# Building a Binder for a Thioredoxin Domain, One Change at a Time

The starting design was a three-helix miniprotein of 72 residues. It was modelled against a thioredoxin domain-containing protein from Pseudomonadota, a family whose members typically use a Cys-X-X-Cys motif for redox chemistry; here that motif is Cys26 to Cys29.

Target sequence: MSQFDLHHRIAEDPAPTLVFFTSPACAACRHLKLVLREVQARHPDWRIYEIDAEQEGGLVREFEVFHLPALFLFSDGNYHRALDCEARVEAIERAIEEALQLPPEEAP

Starting binder sequence: NKKSSSKFIEKFLEKFERFLEKWEKDGFDFEQASDAWSFLSALYRNSESEEERRLYARFIRILLRFIARIFQ

In silico complex, binder last:
Amino acid sequence: MSQFDLHHRIAEDPAPTLVFFTSPACAACRHLKLVLREVQARHPDWRIYEIDAEQEGGLVREFEVFHLPALFLFSDGNYHRALDCEARVEAIERAIEEALQLPPEEAP
Amino acid sequence: NKKSSSKFIEKFLEKFERFLEKWEKDGFDFEQASDAWSFLSALYRNSESEEERRLYARFIRILLRFIARIFQ
């Protein structure tokens, strides 16, 4: 998903949206992808977008990504927070729900 | 915009150093080090400007020194 497509899709949707940076060679990313499929199944109203960090250098620079996996939350079409949580369904759900109760942080 | 780029790079380097400190506390291992090296190398190869290339070269150097300290 390109930088233009990502921002366009996020701006159109008020739903909680998780942006997930990955790489083909990242073992932790492959595990988290499976976990996020379950999160999506439990929350059909959430959006989860996967960004290939090796292909999307513009987004990597924009979000200041220097390690993988990296997760960022958007709400109401706007940047909300970076997430730092364990790669477990319930940990991610809690991180999102708690972040939504906090004010948005400044986008990177 | 050279001034904005310089300020951005300085902040980015500071975030990277803080990340490494957290990694050391949380348990850093060789697989994580290999993944970090591979990712930074890809960013270096795909850089579109000399400024970005120098930035990622600095990140790689910092990472290698950190790894050498941890794994001896």
């Amino acid at each position: 998903m390109s930088q233009f497509d990502l921002h366009h899709r996020i701006a159109e949707d008020p739903a909680p949206t998780l942006v997930f940076f990955t790489s083909p060679a990242c073992a932790a990313c492959r595990h988290l992808k499976l976990v996020l499929r379950e999160v999506q199944a439990r929350h059909p109203d959430w959006r989860i977008y996967e960004i290939d960090a090796e292909q999307e250098g513009g987004l990597v620079r924009e979000f200041e990504v220097f390690h993988l996996p990296a997760l960022f939350l958007f709400s109401d079409g706007n940047y909300h927070r970076a997430l730092d949580c364990e790669a477990r369904v319930e940990a991610i759900e809690r991180a999102i729900e708690e972040a939504l109760q906090l004010p948005p942080e400044e986008a990177p | 915009n050279k001034k904005s780029s310089s300020k951005f790079i300085e902040k980015f380097l500071e975030k990277f150093e803080r990340f490494l400190e957290k990694w050391e506390k949380d348990g850093f291992d060789f697989e994580q080090a290999s993944d970090a090296w591979s990712f930074l190398s890809a960013l270096y190869r795909n850089s579109e400007s000399e400024e970005e290339r120098r930035l990622y070269a600095r990140f790689i150097r910092i990472l290698l020194r950190f790894i050498a300290r941890i794994f001896q």

The binder sat over a patch made of three target loops (around Cys26, Glu54 and Phe66) and a helix carrying Val60 and Arg61. Binder helix 1 laid a row of phenylalanines, Phe8, Phe12, Phe16 and Phe19, along the target's Glu64, Phe66 and His67. Between them, Lys15 formed a salt bridge with Glu64, and further along Lys22 formed one with Asp84. From helix 2, Phe39 filled the oily center of the patch, touching Ala53, Val65, Phe66, His67 and Leu68. Nearby, Ala42 rested on Glu54, Leu43 met Val60, and Asn46 hydrogen-bonded to the backbone of Glu54. Helix 3 contributed Glu52, paired with Arg61, and Phe59, which lay against Phe66.

No binding was measured for anything described here: the structures and the effects of every change are computed predictions. Each step began from the working design, meaning the best one found up to that point.

## Step 1: Gln32Ile

Gln32, near the start of binder helix 2, had no lasting contact with the target. The change replaced its polar side chain with a branched, oily one.

The modelled interface deteriorated, so Gln32 stayed. The isoleucine variant could not be placed reliably on the target. Since Gln32 touched nothing there, the contacts do not explain the loss.

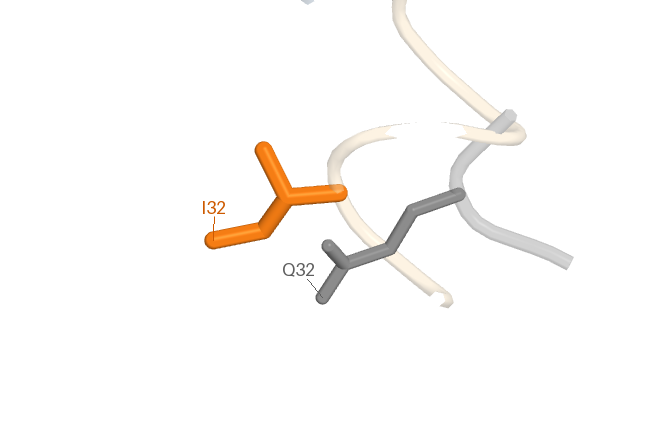
Close-up of Gln32Ile, with the old side chain in gray and the new one in orange; target residues are shown in blue, but none is close enough to be drawn. These views use one predicted model apiece and draw its polar contacts as dashes; the text counts only contacts that most of the models share.

## Step 2: Lys22Met

Lys22, toward the end of helix 1, formed a salt bridge with the target's Asp84. Methionine is also long and flexible, but it is uncharged and oily.

With methionine in place, the modelled interface deteriorated, and the working design kept its lysine. No dependable position emerged for the new side chain. An oily chain beside an acidic residue is probably a poor match.

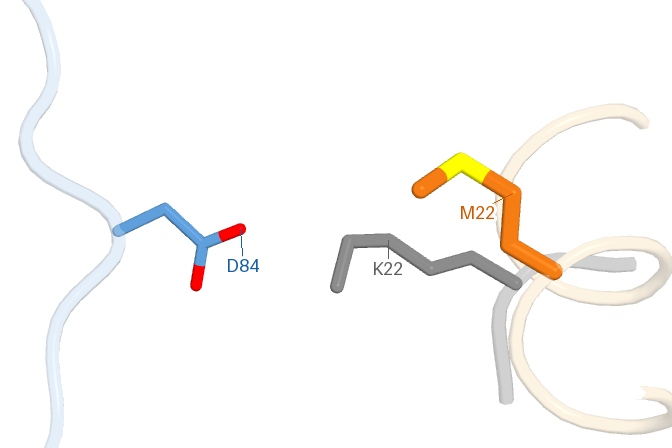
Close-up of Lys22Met, laid onto the earlier design's pose, with the target's Asp84.

## Step 3: Ser6Lys

Ser6 sat near the beginning of helix 1, without a steady target contact. The change put a long, positively charged side chain there.

The modelled interface held steady, neither gaining nor losing appreciably, and the serine was retained. Lys6 made no steady contact either, which fits a position lying outside the interface.

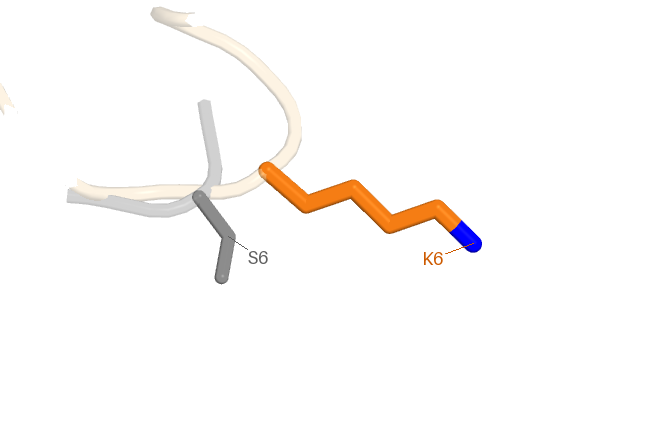
Close-up of Ser6Lys, where no target residue is close enough to be drawn.

## Step 4: Phe12Val and Lys15Val

Two helix 1 residues changed together. Phe12 lay against the target's Glu64 and Phe66, while Lys15 touched Glu64 and formed a salt bridge with it. Both became valine, which is smaller than either and carries no charge.

This pair made the modelled interface deteriorate, and neither change was carried forward. The variant had no trustworthy placement. The likely cost was lost aromatic surface, lost charge pairing or both; the paired test cannot say which mattered more.

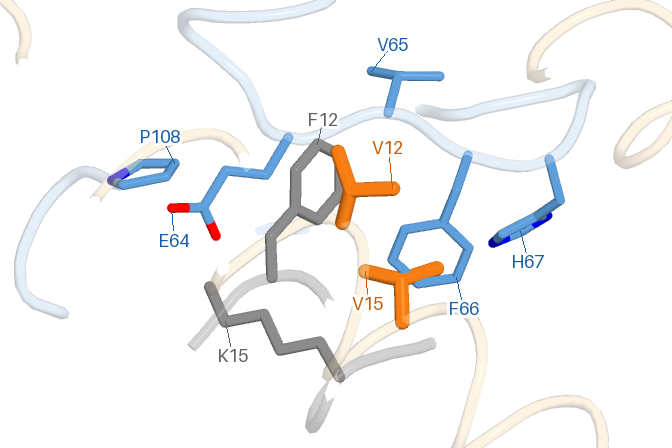
Close-up of Phe12Val and Lys15Val, laid onto the earlier design's pose, with the target's Glu64, Val65, Phe66, His67 and Pro108.

## Step 5: Glu52Leu

Glu52, on helix 3, packed against the target's Arg61 and formed a salt bridge with it. Leucine is of moderate size, but it is oily and uncharged.

Again the modelled interface deteriorated, and Glu52 remained. The leucine variant did not settle into a clear position. The plainest inference is that Arg61 lost its opposite charge and received nothing equivalent.

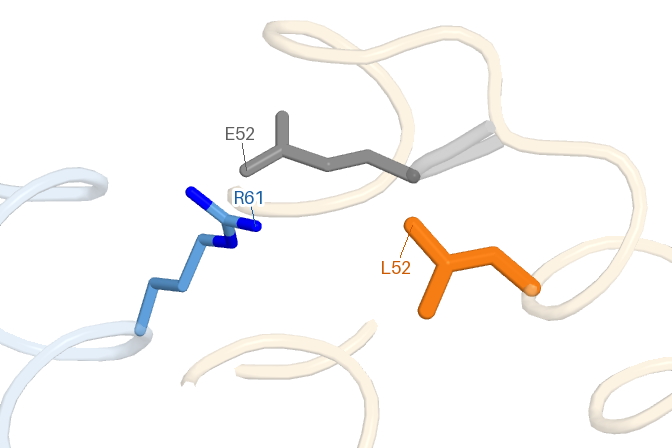
Close-up of Glu52Leu, laid onto the earlier design's pose, with the target's Arg61.

## Step 6: Lys22Ala

This step returned to Lys22 and its salt bridge with the target's Asp84. Alanine removes the charge, as methionine did, but also removes nearly all of the side chain.

This time the modelled interface was essentially unchanged, and lysine stayed in the working design. The position of Ala22 was uncertain, so its surroundings deserve little weight. Set beside Lys22Met, the result suggests that losing this salt bridge is tolerable, whereas putting a long oily chain here is less so.

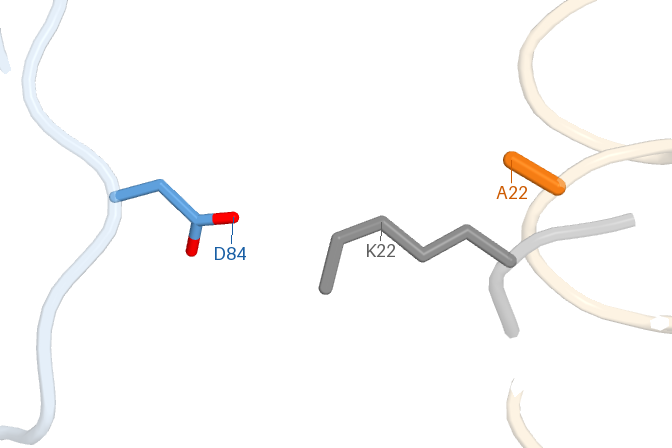
Close-up of Lys22Ala, with the target's Asp84.

## Step 7: Leu40His

Leu40, in the middle of helix 2, only grazed the target's Phe66. Histidine brought a ring that is both aromatic and polar.

The modelled interface improved greatly, and Leu40His joined the working design. Yet His40 itself still made only light contact with Phe66. The visible gains were elsewhere: Phe12 now reached Arg61, Phe39 reached Val60, and Tyr56 formed a hydrogen bond with Arg61. A small shift of the binder could account for this, but the direct contacts of residue 40 do not explain the size of the gain.

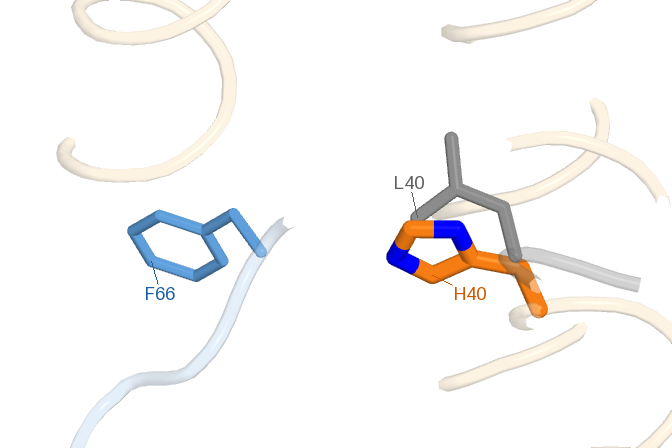
Close-up of Leu40His, with the target's Phe66.

## Step 8: Leu55Val

Leu55, on helix 3, brushed against the target's Arg61. Valine kept the oily character but shortened the side chain.

The modelled interface deteriorated, and leucine was kept. Val55 no longer held any steady target contact, and Glu52 stopped packing on Arg61. Two new contacts, Asp35 with Cys26 and Leu43 with Glu54, did not make up for this. The shorter chain probably covered Arg61 less well.

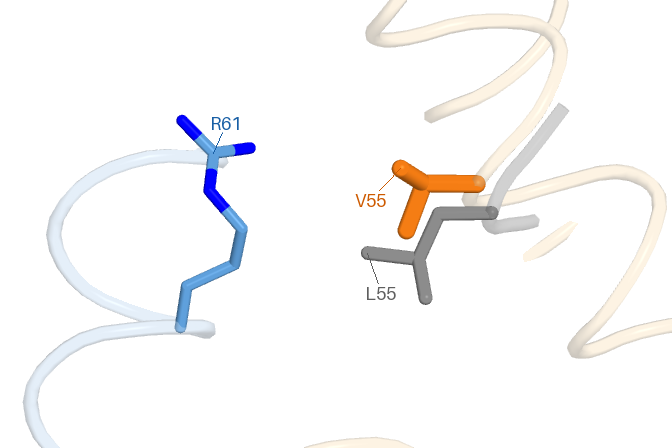
Close-up of Leu55Val, with the target's Arg61.

## Step 9: Asp35Glu and Asn46Leu

Both changes fell on helix 2. Asp35 skimmed the target's Ala25, Cys26 and Ala27, and Asn46 hydrogen-bonded to the backbone of Glu54. Glutamate lengthened the first side chain while keeping its charge; leucine made the second one oily.

Together they caused a large deterioration in the modelled interface, and both were set aside. The model gave no reliable placement for either new residue. Leucine cannot form the hydrogen bond that Asn46 made, which may have contributed, but the pair does not isolate the cause.

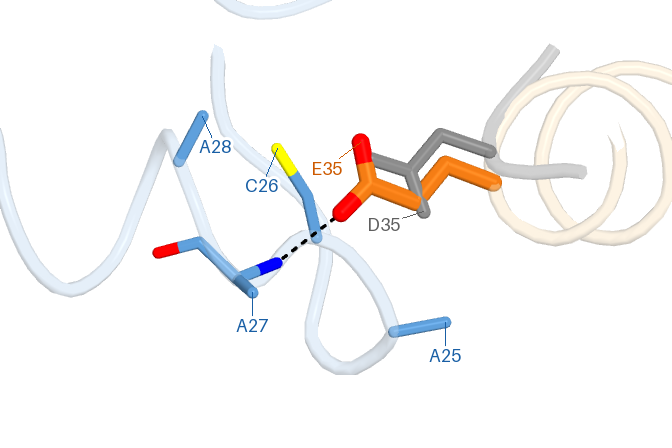
Close-up of Asp35Glu, with the target's Ala25, Cys26, Ala27 and Ala28.

## Step 10: Ala42Gly

Ala42, on helix 2, packed on the target's Glu54. Glycine removed its single methyl group.

The modelled interface deteriorated, leaving alanine in place. Gly42 made only slight contact with Glu54, although His40 gained a hydrogen bond to the backbone of Phe66. The loss of that small packing surface is a reasonable, if partial, explanation.

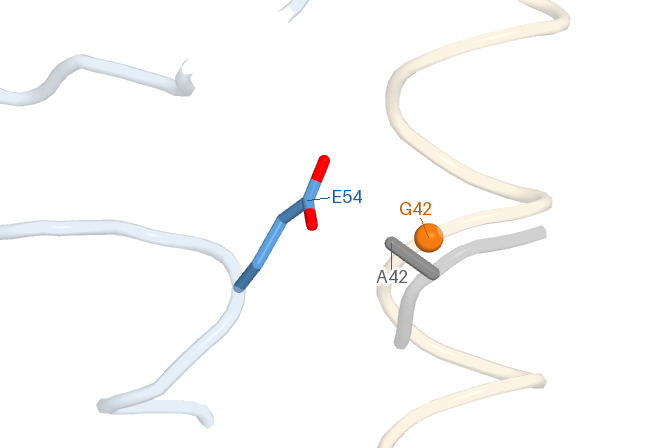
Close-up of Ala42Gly, with the target's Glu54.

## Step 11: Ala42Leu

The same position was now tested in the other direction. Where Ala42 packed on Glu54, leucine offered a much larger oily side chain.

This change also made the modelled interface deteriorate, so Ala42 stayed once more. Leu42 did touch more of the target, meeting both Ala53 and Glu54. Glu31 gained contact with Ala27, and Asp35 gained contact with Cys26 and a hydrogen bond to the backbone of Ala27. In exchange, Phe12 left Arg61, Lys15 stopped packing on Glu64, and Phe39 left Ala53. The added bulk probably pushed established contacts out of place.

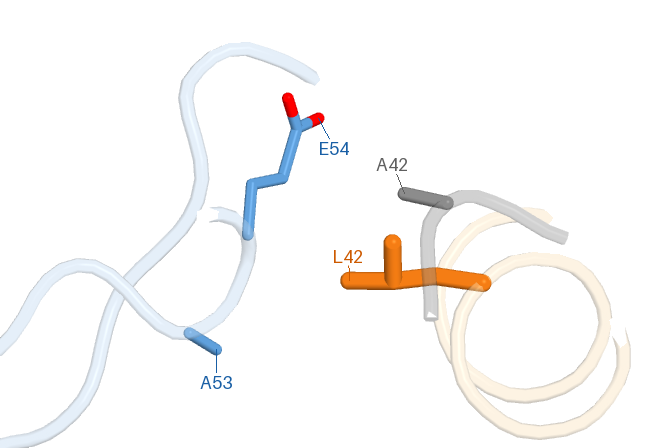
Close-up of Ala42Leu, with the target's Ala53 and Glu54.

## Step 12: Glu51Phe

Glu51, on helix 3, had no steady contact with the target. The change exchanged its negative charge for a large aromatic ring.

The modelled interface improved, and Glu51Phe entered the working design alongside Leu40His. Phe51 packed on the target's Arg61, while His40 now packed on Phe66 and hydrogen-bonded to its backbone. Aromatic rings often pair well with arginine's flat, positively charged group, which likely helped here.

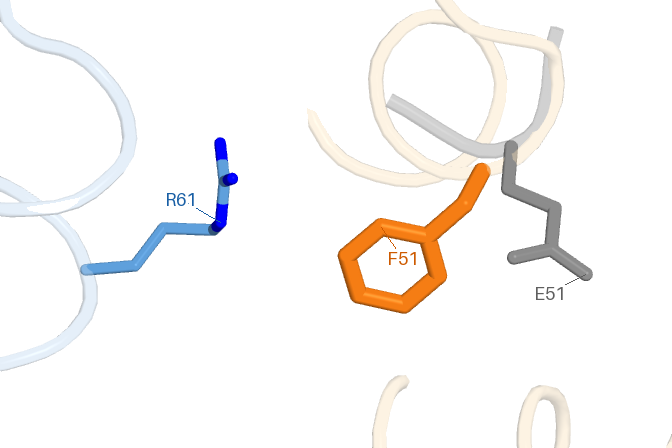
Close-up of Glu51Phe, with the target's Arg61.

## Step 13: Asp35Ser and Leu55Met

Asp35 still skimmed the target loop, from Ala25 to Ala28, and Leu55 now packed on Arg61. Serine shortened the first side chain and removed its charge; methionine gave the second a longer, more flexible oily chain.

The modelled interface deteriorated sharply, and neither change was kept. Ser35 had no steady target contact, whereas Met55 still packed on Arg61. His40 lost its contacts with Phe66, and Phe51 lost Arg61. These losses fit the result, but they cannot be assigned to one change or the other.

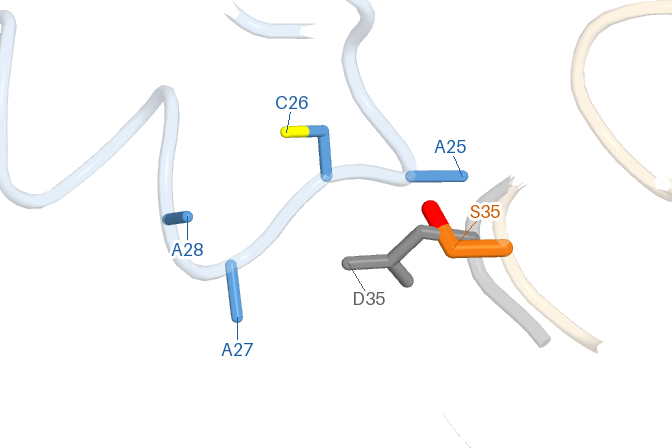
Close-up of Asp35Ser, with the target's Ala25, Cys26, Ala27 and Ala28.

## Step 14: Asn46Tyr and Glu52Gln

Asn46 hydrogen-bonded to the backbone of the target's Glu54, and Glu52 held Arg61 through packing and a salt bridge. Tyrosine was far bulkier than asparagine; glutamine nearly matched glutamate in size but had no charge.

A large deterioration of the modelled interface followed, and both original residues stayed. No credible placement was obtained for either replacement. Crowding at 46 and the missing charge at 52 are both plausible causes, left unseparated by this test.

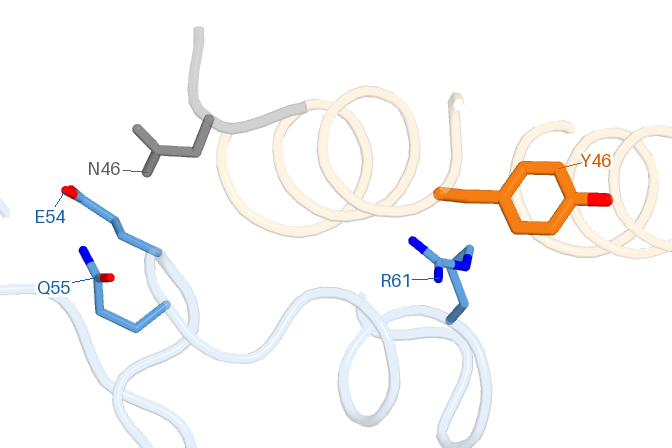
Close-up of Asn46Tyr, laid onto the earlier design's pose, with the target's Glu54, Gln55 and Arg61.

## Step 15: Ala36Ile

Ala36, on helix 2, had no steady target contact. Isoleucine added a bulky, branched oily side chain.

Here too the modelled interface deteriorated by a wide margin, and alanine was retained. Ile36 did gain packing on the target's Phe66 and His67. At the same time, Phe12 lost Arg61, Lys15 lost its packing on Glu64, and Tyr56 lost its hydrogen bond to Arg61. The extra bulk probably disturbed neighboring contacts worth more than the new ones.

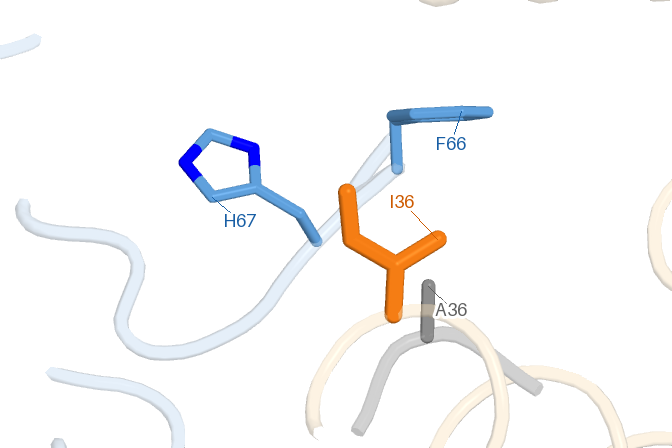
Close-up of Ala36Ile, with the target's Phe66 and His67.

## Step 16: Asp35Glu and Phe59Ile

Asp35 lightly touched the target's Ala25 to Ala28, and Phe59, on helix 3, packed on Phe66. Glutamate kept the negative charge on a longer chain; isoleucine replaced an aromatic ring with a smaller oily group.

The modelled interface improved, and both changes were carried forward. The contacts do not show why. Glu35 still only skimmed Ala25, Cys26 and Ala27, Ile59 had no steady target contact, Phe12 no longer packed on Glu64, and Phe39 no longer packed on Phe66. The benefit belongs to the pair, with no way to divide it.

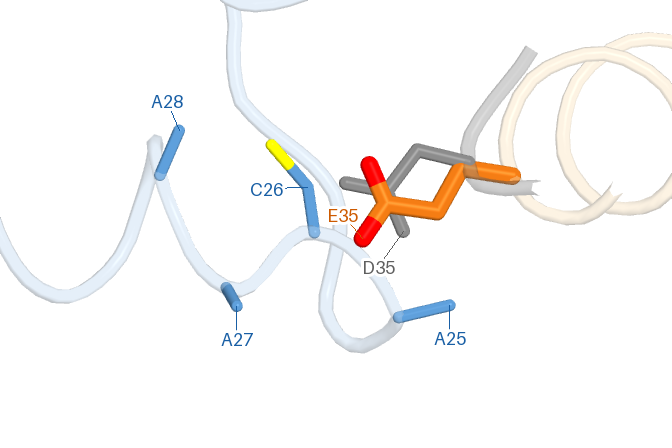
Close-up of Asp35Glu, with the target's Ala25, Cys26, Ala27 and Ala28.

## Step 17: Phe19Leu

Phe19, on helix 1, packed on the target's Phe66 and His67. Leucine stayed oily but gave up the aromatic ring.

The modelled interface deteriorated heavily, and Phe19 was kept. The leucine variant had no well-defined position on the target. A likely reason is the loss of broad aromatic surface against two ring-bearing target residues.

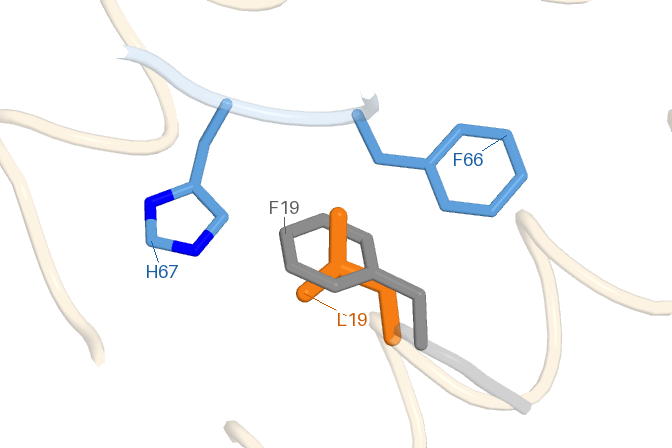
Close-up of Phe19Leu, laid onto the earlier design's pose, with the target's Phe66 and His67.

## The final design

The best design overall was the one reached at Step 16, carrying Asp35Glu, Leu40His, Glu51Phe and Phe59Ile. Its modelled interface was greatly improved over the starting one, and the final pose was predicted with confidence.

Final binder sequence: NKKSSSKFIEKFLEKFERFLEKWEKDGFDFEQASEAWSFHSALYRNSESEFERRLYARIIRILLRFIARIFQ

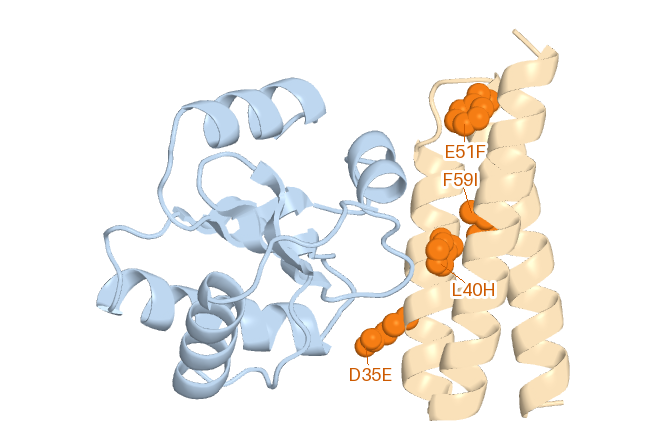
The whole final complex, with the target in pale blue, the binder in pale orange and the side chains that differ from the start as orange spheres.

## What this target wants from a binder

The predictions favor an aromatic face on helix 1 against the target's Phe66 and His67. Phe19 has the clearest support, since leucine was much poorer there. Phe12 and Lys15 also appear useful, the lysine pairing with Glu64, though they were tested only together. Phe16 and Phe39 fill the same oily region but were never varied.

Arg61 favors a negative charge and nearby aromatic or oily cover. Glu52 supplies the charge, and losing it to leucine was unfavorable. Phe51 adds a ring, Leu55 was preferred to the shorter valine, and Tyr56 adds a hydrogen bond.

Helix 2 needs restraint. Alanine suited position 42 better than either glycine or leucine, and position 36 did not accept isoleucine. Histidine was strongly favored at 40. Asn46 is best kept for its hydrogen bond to Glu54's backbone, although its replacements were tested only alongside other changes. Glu35 and Ile59 are supported only as a pair.

What to avoid, then, is bulk where helix 2 runs close to the target, and oily side chains where a charge is being answered. At position 22, near Asp84, alanine was tolerated but methionine was not. New contacts alone are a weak guide: leucine at 42 and isoleucine at 36 both gained some, yet the predicted interface was worse for it.